Researcher: How can a helical minibinder grip a face of strands and loops where nonpolar side chains lie among charged and polar ones? That is the problem posed by this fibronectin type-III domain-containing protein from Sauria.

The target sequence, possibly a single domain, is: MPDFINYTPASPSAPRVVDTTMHSISLAWSKPTYDGGADLLGYVLEMKEEGSEQWYRAHTTATLRNAEFIVTGLKTNQKYQFRVAATNVNGMSEFSESSAEIEPVERIGNLKT

The starting binder is: SWERAMEEIYEEGVAVAESPEERREFERFKRRKLEAKQSGAYDNEDDFIESMREQMDLLVEDVLRRRQ

In silico complex, binder last:
């Protein structure tokens, strides 16, 4: 009888925007509700530009270790979407739902959390 | 300590700022990382510090690149 605590994680929540500047977007998300029976190793965050169908990794490391990330180097007047997946030793979850389209802008009077 | 590591990372990064706008970017970075630490959005403190250094290096690179 196989011991089948041997799954990829459930998908994380869609990334939420916690701050923007003219050149960056700060994101946070929630851990998956189920880790697949093995400790989570990290996350893969992808982004795409409005008008493109190509998703690409938002980070240079293999995975992100934390459920937050600050994406820098963004173009002004460009909208982006984000999605995130979790990983464990068994592989990568499905990606979360995509975020709304987000433009890096300087915010005034930001909502406090 | 984590606080000392964060301050060192912040001070190294903000040293490249030449305007109030650039300095504000580094202050926001620091605030975001402080909030992440307080919320416990990490499993390992050393990994969090390493990640913070990596991300600060990216912010510095971006700030410098924008001056061309």
């Amino acid at each position: 009888m196989p011991d089948f605590i041997n799954y990829t994680p459930a998908s994380p929540s869609a990334p939420r925007v916690v701050d923007t500047t003219m050149h960056s977007i700060s994101l946070a998300w929630s851990k998956p509700t189920y880790d697949g029976g093995a400790d989570l190793l990290g996350y893969v965050l992808e982004m795409k530009e409005e008008g493109s169908e190509q998703w690409y990794r938002a980070h240079t490391t293999a995975t992100l270790r934390n459920a937050e990330f600050i994406v820098t180097g963004l173009k002004t007047n460009q909208k982006y979407q984000f999605r995130v997946a979790a990983t464990n030793v068994n592989g990568m979850s499905e990606f979360s739902e995509s975020s709304a389209e987000i433009e890096p802008v300087e915010r005034i009077g930001n909502l406090k959390t | 300590s984590w606080e000392r590591a964060m301050e060192e990372i912040y001070e190294e990064g903000v040293a490249v700022a030449e305007s109030p706008e650039e300095r504000r970017e580094f202050e926001r970075f620091k605030r975001r990382k402080l909030e992440a630490k307080q919320s416990g959005a990490y499993d390992n403190e050393d990994d969090f510090i390493e990640s913070m250094r990596e991300q600060m290096d990216l912010l510095v690179e971006d700030v410098l690149r924008r001056r061309q």

Modeller: It has to cover the nonpolar surface while giving partners to polar groups that lose their water. Every structure and outcome here is computed, not measured. Residues belong to the binder unless we assign them to the target.

Researcher: In helix 3, Asp47 rests against target Arg65, Glu50 grazes it, and Asp62 hydrogen-bonds to the backbone of target Gly73. Do p.Asp47Asn, p.Glu50Ala and p.Asp62Asn bring about stronger predicted binding than the starting design's?

Modeller: No, predicted binding weakens greatly. Asn47 hydrogen-bonds to target Arg65 and Asn62 to target Thr72, but the backbone bond is gone and Ala50 has no steady contact. With three acids removed together, none can be singled out.

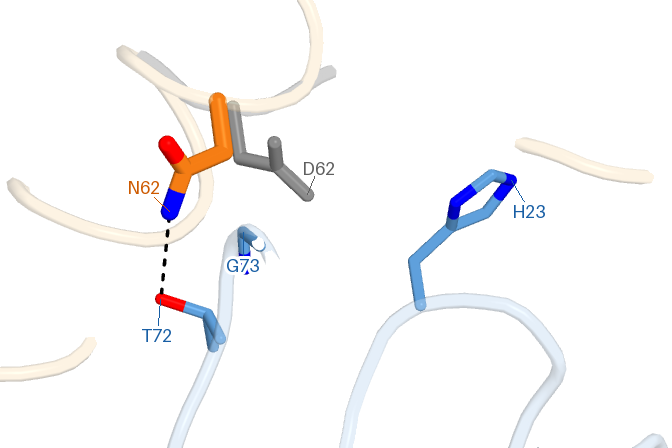
The p.Asp62Asn change, with the old side chain gray, the new one orange, and target His23, Thr72 and Gly73 blue. Only one of the repeated predictions is pictured each time, with dashes for its possible hydrogen bonds; the text goes by what most predictions agree on, which may be fewer bonds.

Researcher: Gly13, in helix 1, has no steady target contact. Will p.Gly13Ala let the binder engage more strongly?

Modeller: Yes, more strongly in the prediction, making this the running best. Ala13 also lacks contact, but the Ala41 backbone and Tyr42 gain hydrogen bonds to target Asn66 and Glu68, respectively, while Arg32 and Asp47 lose some packing. Alanine favours helices more than glycine does, so it may steady the fold.

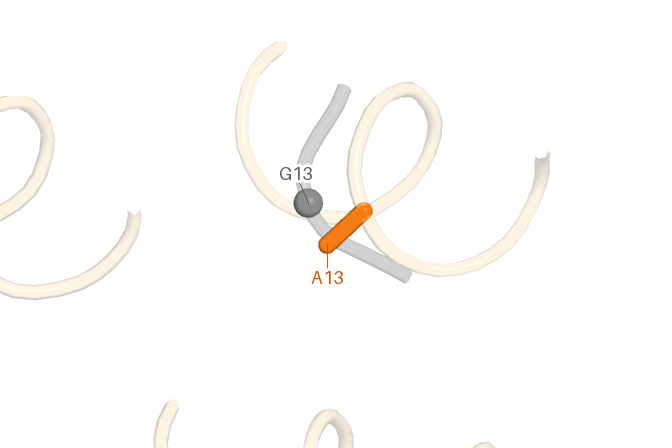
The p.Gly13Ala change, with no target residue near enough to draw.

Researcher: Arg28, in helix 2, forms salt bridges with target Asp19 and Glu106, and Asp47 now forms one with target Arg65. I need a binder at least as good as the running best. Does p.Arg28Gln with p.Asp47Glu clear that bar?

Modeller: No, it is predicted to fall far short. Gln28 only brushes target Thr21 and Arg107, and Glu47 hydrogen-bonds to target Asn66. Losing the charge pairs probably hurts, though either change could be responsible.

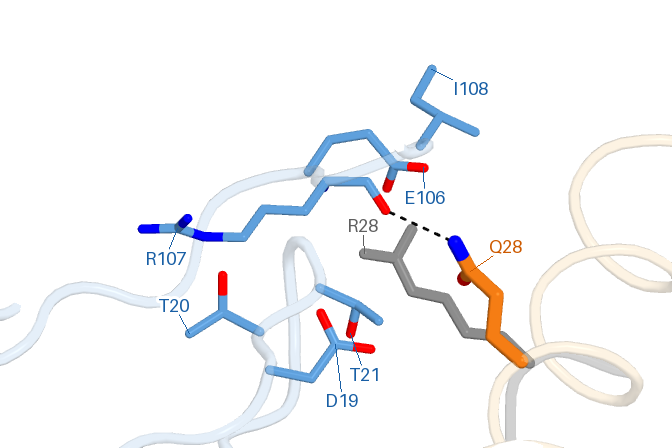
The p.Arg28Gln change beside target Asp19, Thr21, Glu106 and Arg107.

Researcher: Loop residue Tyr42 lies against target Asn66 and Glu68, hydrogen-bonding to the latter. Characterise the effect of p.Tyr42Glu on binding.

Modeller: Unfavourable: modelled binding suffers badly. Glu42 hydrogen-bonds to target Asn66 but puts negative charge near target Glu68. Repulsion and the missing ring may both contribute.

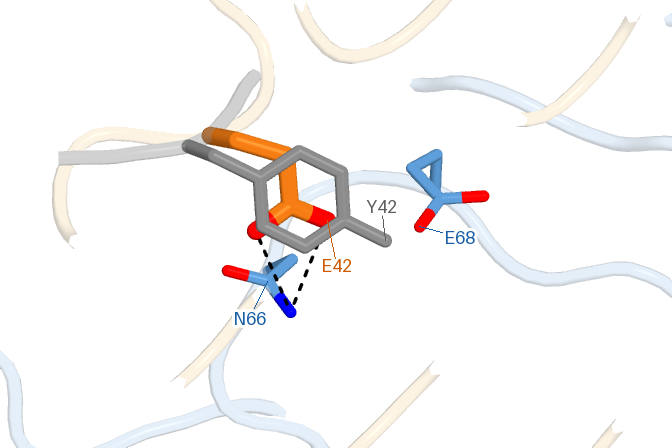
The p.Tyr42Glu change beside target Asn66 and Glu68.

Researcher: Asp62 still bonds to the backbone of target Gly73. Might p.Asp62Asn alone make this a weaker binder?

Modeller: Yes, a much weaker one by prediction. Asn62 bonds to target Thr72 instead, and Ala41 loses its bond to target Asn66. The side chains are similar in size, which suggests that the carboxylate matters, perhaps as a better acceptor for a backbone NH.

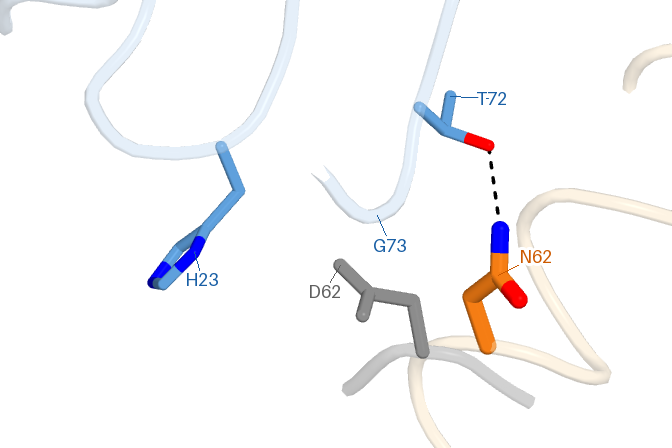
The p.Asp62Asn change beside target His23, Thr72 and Gly73.

Researcher: Along helix 3, Ser51 skims target Glu68, while Gln55 meets target Phe69 and bonds to the backbone of target Ile70. Do p.Ser51His and p.Gln55Tyr, with p.Asp62Ser at the target Gly73 contact, strengthen binding?

Modeller: No, computed binding weakens sharply. The binder cannot be placed reliably, so there are no contacts to explain why.

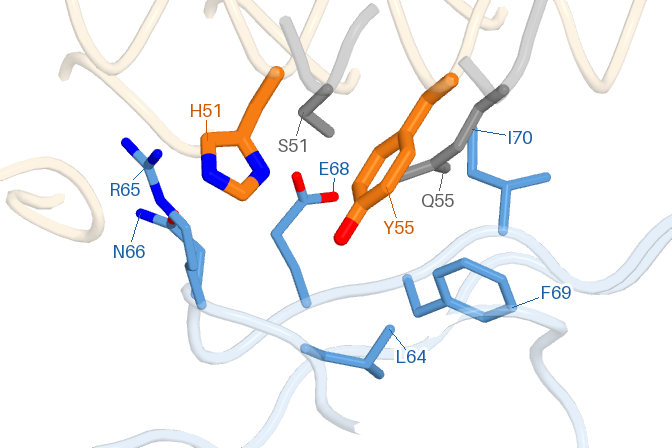
The p.Gln55Tyr and p.Ser51His changes near target Glu68, Phe69 and Ile70.

Researcher: In the same helix, Leu59 sits against target Thr72, which Leu58 just reaches. Will p.Leu58Phe with p.Leu59Ser let the binder engage more strongly?

Modeller: No, less strongly, as modelled. Phe58 reaches target Thr61 and Phe69, but Ser59 hardly meets target Thr72, and Arg32 loses a salt bridge to target Asp19. The added packing may not repay those losses.

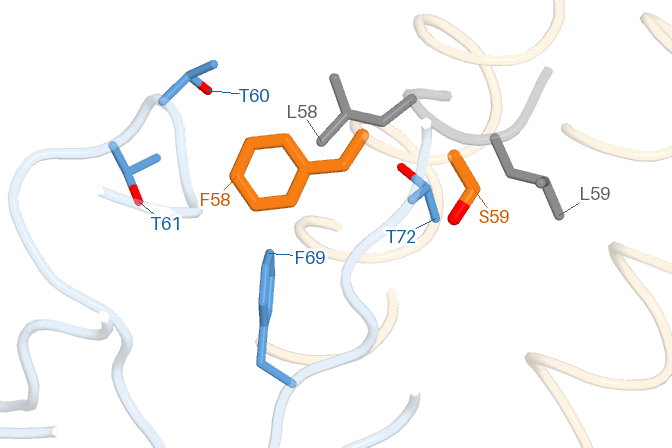
The p.Leu58Phe and p.Leu59Ser changes near target Thr61, Phe69 and Thr72.

Researcher: Arg32, in helix 2, pairs with target Asp19, and Leu58 grazes target Thr72. Does p.Arg32His with p.Leu58Ser at least match the running best?

Modeller: No, the prediction puts it far below. His32 hydrogen-bonds to target Asp19 and Ser26, and Ser58 to target Thr72. Such bonds may gain little because they replace bonds to water.

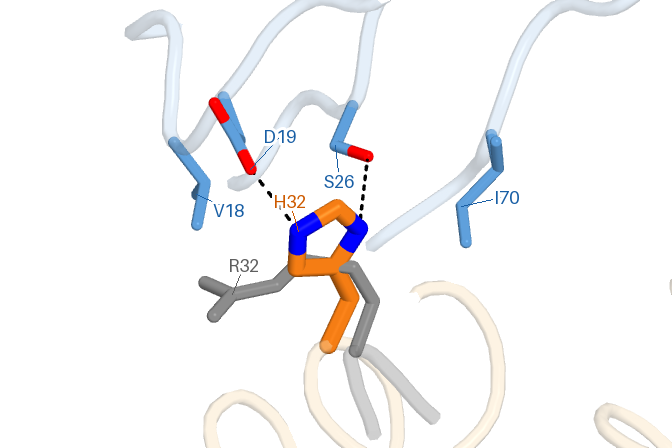
The p.Arg32His change among target Val18, Asp19, Ser26 and Ile70.

Researcher: Arg66, late in helix 3, leans on target His23. Characterise the effect of p.Arg66Ser.

Modeller: Unfavourable: predicted binding suffers. Ser66 keeps that contact and adds a hydrogen bond, but salt bridges rearrange: Arg24 replaces Arg28 at target Glu106, and Glu50 loses its bridge to target Arg65. Arginine's length or charge may help position the binder.

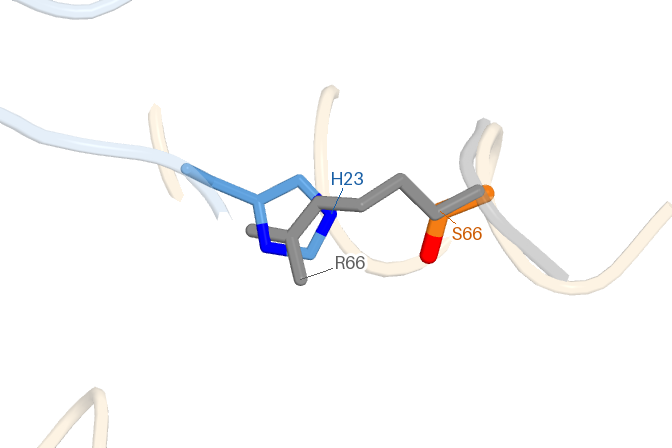
The p.Arg66Ser change beside target His23, with the old binder laid onto the new pose.

Researcher: I wonder whether p.Arg66Leu, at that same contact with target His23, makes a weaker binder.

Modeller: Yes, far weaker in the prediction, with no dependable bound arrangement. A nonpolar side chain apparently cannot stand in for this arginine.

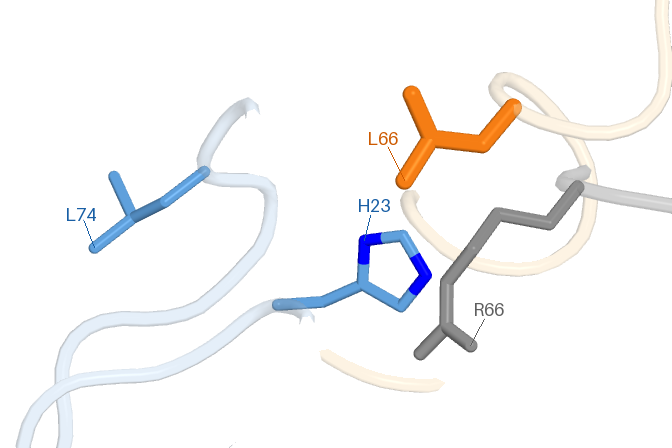
The p.Arg66Leu change near target His23 and Leu74.

Researcher: Arg32 pairs with target Asp19, the backbone of loop residue Ala41 bonds to target Asn66, and Asp47 pairs with target Arg65. Do p.Arg32Phe, p.Ala41His and p.Asp47Asn bring about stronger binding?

Modeller: Yes, stronger binding is predicted, and all three join the running best. Phe32 lies across target Val18, Ser26, Leu27 and Phe69, and His41 bonds to the backbone of target Ala67. Asn47 touches target Arg65, which gains Asp43 as a salt-bridge partner. Burying nonpolar surface plausibly helps, but this variant cannot apportion the credit.

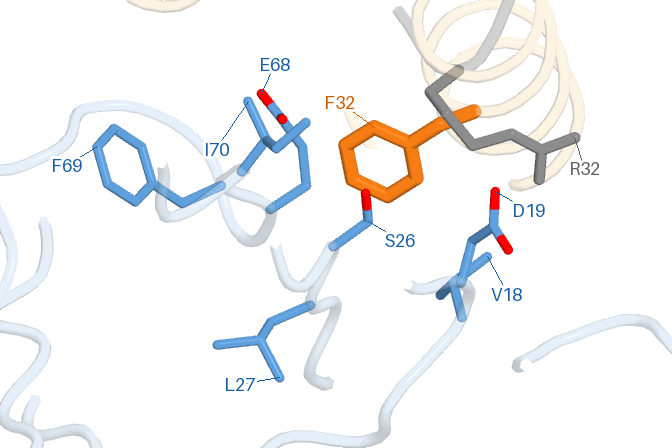
The p.Arg32Phe change among target Val18, Asp19, Ser26, Leu27 and Phe69.

Researcher: Tyr42 still contacts target Asn66 and Glu68. Will p.Tyr42Arg let the binder engage more strongly?

Modeller: No, much less strongly, as computed. Despite the nearby acid, Arg42 makes no lasting contact, and the neighbouring links to target Ala67 and, from Asp43, to target Arg65 disappear. Both charged replacements fare poorly, suggesting that tyrosine's ring and hydroxyl help seat this loop.

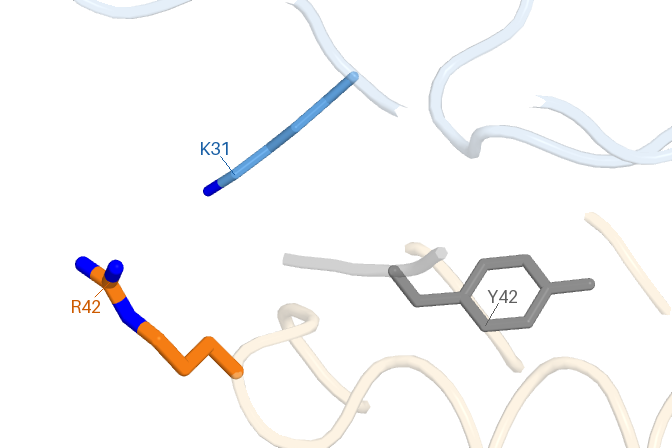
The p.Tyr42Arg change with target Lys31, the old binder laid onto the new pose.

Researcher: Glu11, in helix 1, has no steady contact, while His41 touches target Ala67 and Glu68. Is p.Glu11Arg with p.His41Val at least as good as the running best?

Modeller: Yes, it is predicted to surpass it, and both changes carry forward. Val41 keeps the packing without the backbone hydrogen bond, and Arg11 stays off the interface. The contacts do not explain the gain.

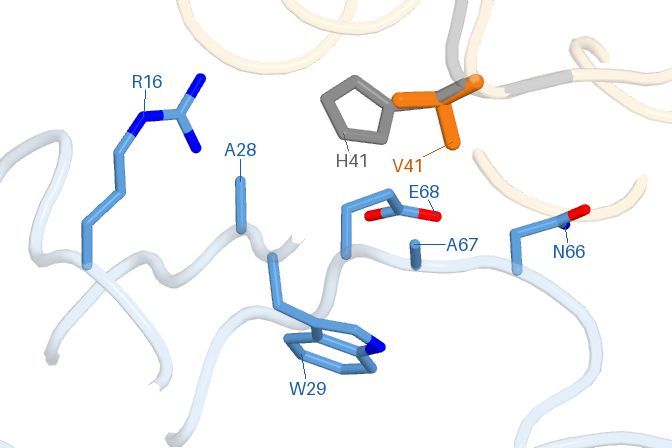
The p.His41Val change near target Asn66, Ala67 and Glu68.

Researcher: Val41 now rests on target Ala67 and Glu68. Characterise the effect of p.Val41Ile.

Modeller: Neutral: predicted binding is essentially unaltered, so valine stays. Ile41 touches only target Glu68, and its extra carbon seems to add nothing.

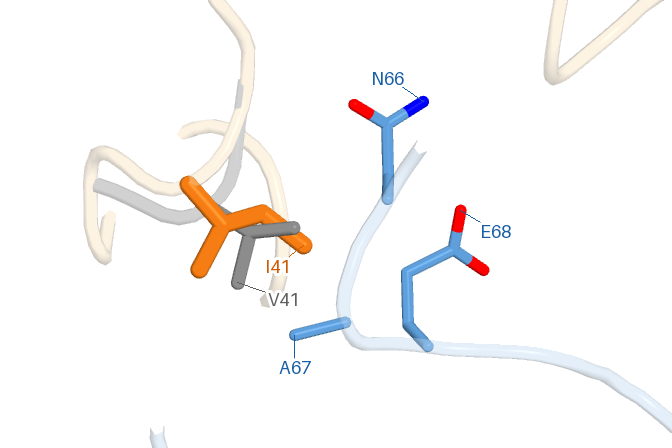
The p.Val41Ile change near target Asn66, Ala67 and Glu68.

Researcher: Phe32 covers target Val18, Ser26, Leu27 and Phe69. Might p.Phe32Leu make a weaker binder?

Modeller: Yes, a weaker binder is expected. Leu32 touches target Asp19 instead of that patch. Being nonpolar seems insufficient, and the broad ring probably supplies the necessary reach and shape.

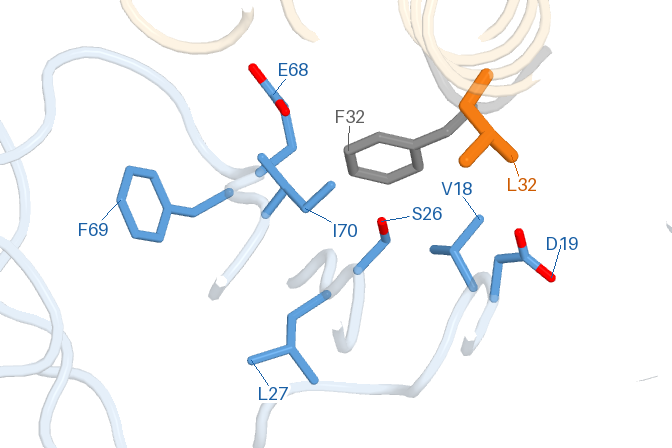
The p.Phe32Leu change among target Val18, Asp19, Ser26, Leu27 and Phe69.

Researcher: Arg28 pairs with target Asp19, Tyr42 bonds to target Glu68, and Arg66 meets target His23. Do p.Arg28Ile, p.Tyr42Leu and p.Arg66Ser strengthen binding?

Modeller: No, predicted binding drops steeply, and no trustworthy placement emerges. Three separate contact points change at once, so their individual costs are unknown.

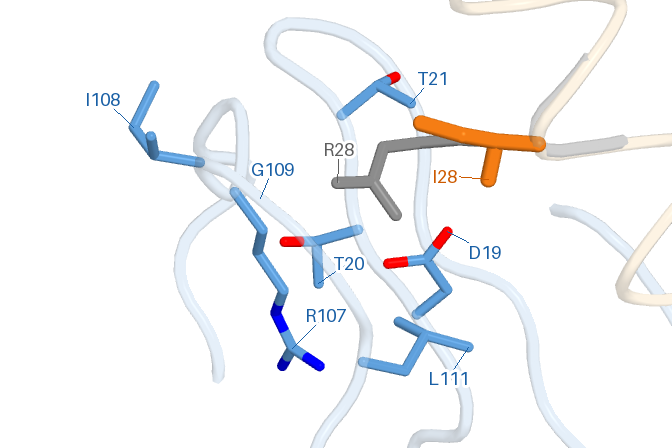
The p.Arg28Ile change near target Asp19, Thr20 and Thr21, with the variant laid onto the earlier design's pose.

Researcher: Phe32 covers the patch around target Val18, Val41 meets target Ala67 and Glu68, and Leu64, in helix 3, has no steady contact. Will p.Phe32Arg, p.Val41Ile and p.Leu64Ala let the binder engage more strongly?

Modeller: No, less strongly by prediction. Arg32 touches target Val18, Ser26 and Ile70 but misses target Leu27 and Phe69. Ile41 touches target Glu68, and Ala64 remains without a partner. Since isoleucine was neutral alone, the lost ring is a likely cause, though Ala64 could affect the fold.

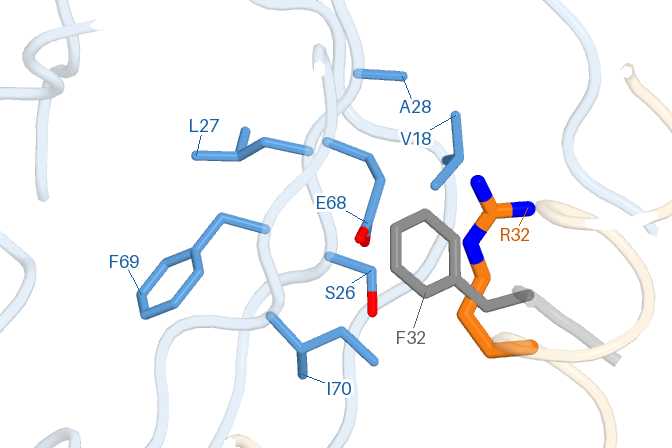
The p.Phe32Arg change among target Val18, Ser26, Leu27, Phe69 and Ile70.

Researcher: Glu7 and Glu8, in helix 1, lack steady contacts, while Ser51 now hydrogen-bonds to target Glu68. Does the variant with p.Glu7Arg, p.Glu8Arg and p.Ser51Ala clear the bar set by the running best?

Modeller: Yes, it roughly matches it in the prediction, but is not carried forward. Neither arginine engages the target, and Ala51 only skims target Asn66 and Glu68. The serine's bond looks dispensable, although Arg28's regained links to target Thr20 and Glu106 may compensate.

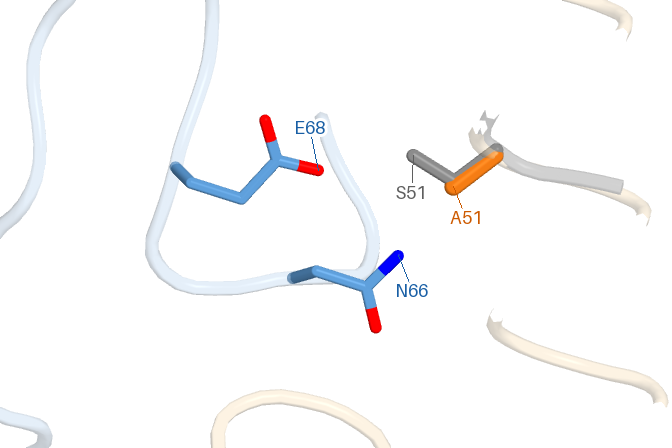
The p.Ser51Ala change beside target Asn66 and Glu68.

Researcher: Arg66 still lies against target His23. Can you tell me whether p.Arg66Trp makes a weaker binder?

Modeller: Yes, far weaker as modelled. Trp66 keeps the contact, but Gln55 and Leu58 lose packing against target Ile70 and Phe69, respectively, while helix 2 gains contacts. The bulky ring may shift helix 3, or the missing charge, common to all three replacements, may matter more.

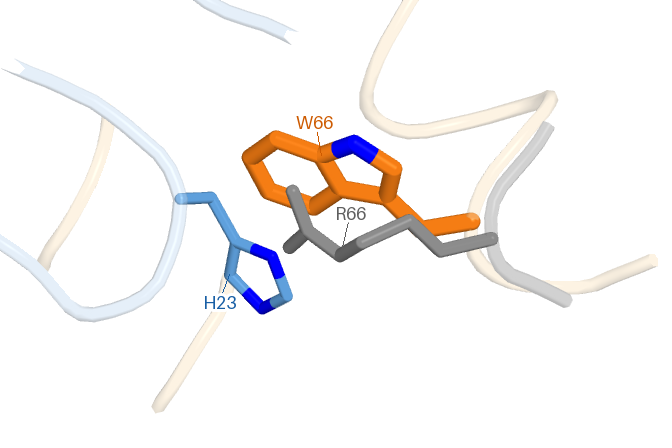
The p.Arg66Trp change beside target His23.

Researcher: Which design is best overall?

Modeller: The one carrying p.Glu11Arg, p.Gly13Ala, p.Arg32Phe, p.Ala41Val and p.Asp47Asn. It is predicted to bind far better than the start, with a confidently modelled interface.

Its sequence is: SWERAMEEIYREAVAVAESPEERREFERFKRFKLEAKQSGVYDNEDNFIESMREQMDLLVEDVLRRRQ

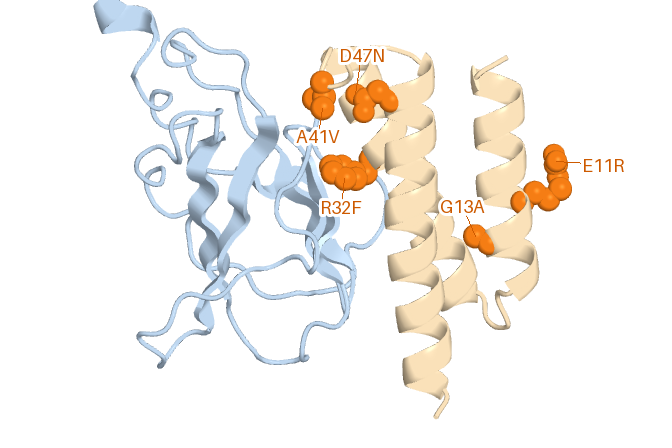
The whole final complex, with the target pale blue, the binder pale orange and side chains that differ from the start as orange spheres.

Researcher: What does this target want from a binder?

Modeller: The predictions favour a broad nonpolar ring, Phe32, over target Val18, Leu27 and Phe69. In the loop they favour Tyr42 against target Asn66 and Glu68, with valine or isoleucine at position 41. In helix 3 they favour an acid, Asp62, at the backbone of target Gly73, and a long cation, Arg66, beside target His23. Away from the interface, they prefer alanine to glycine at position 13.

They also support keeping the positive Arg28 at target Asp19, the amide of Gln55 at the backbone of target Ile70, and the nonpolar Leu59 on target Thr72, although these change only in combinations. They disfavour either charge at position 42, leucine at 32, asparagine at 62, and serine, leucine or tryptophan at 66, even where the replacement makes a new hydrogen bond.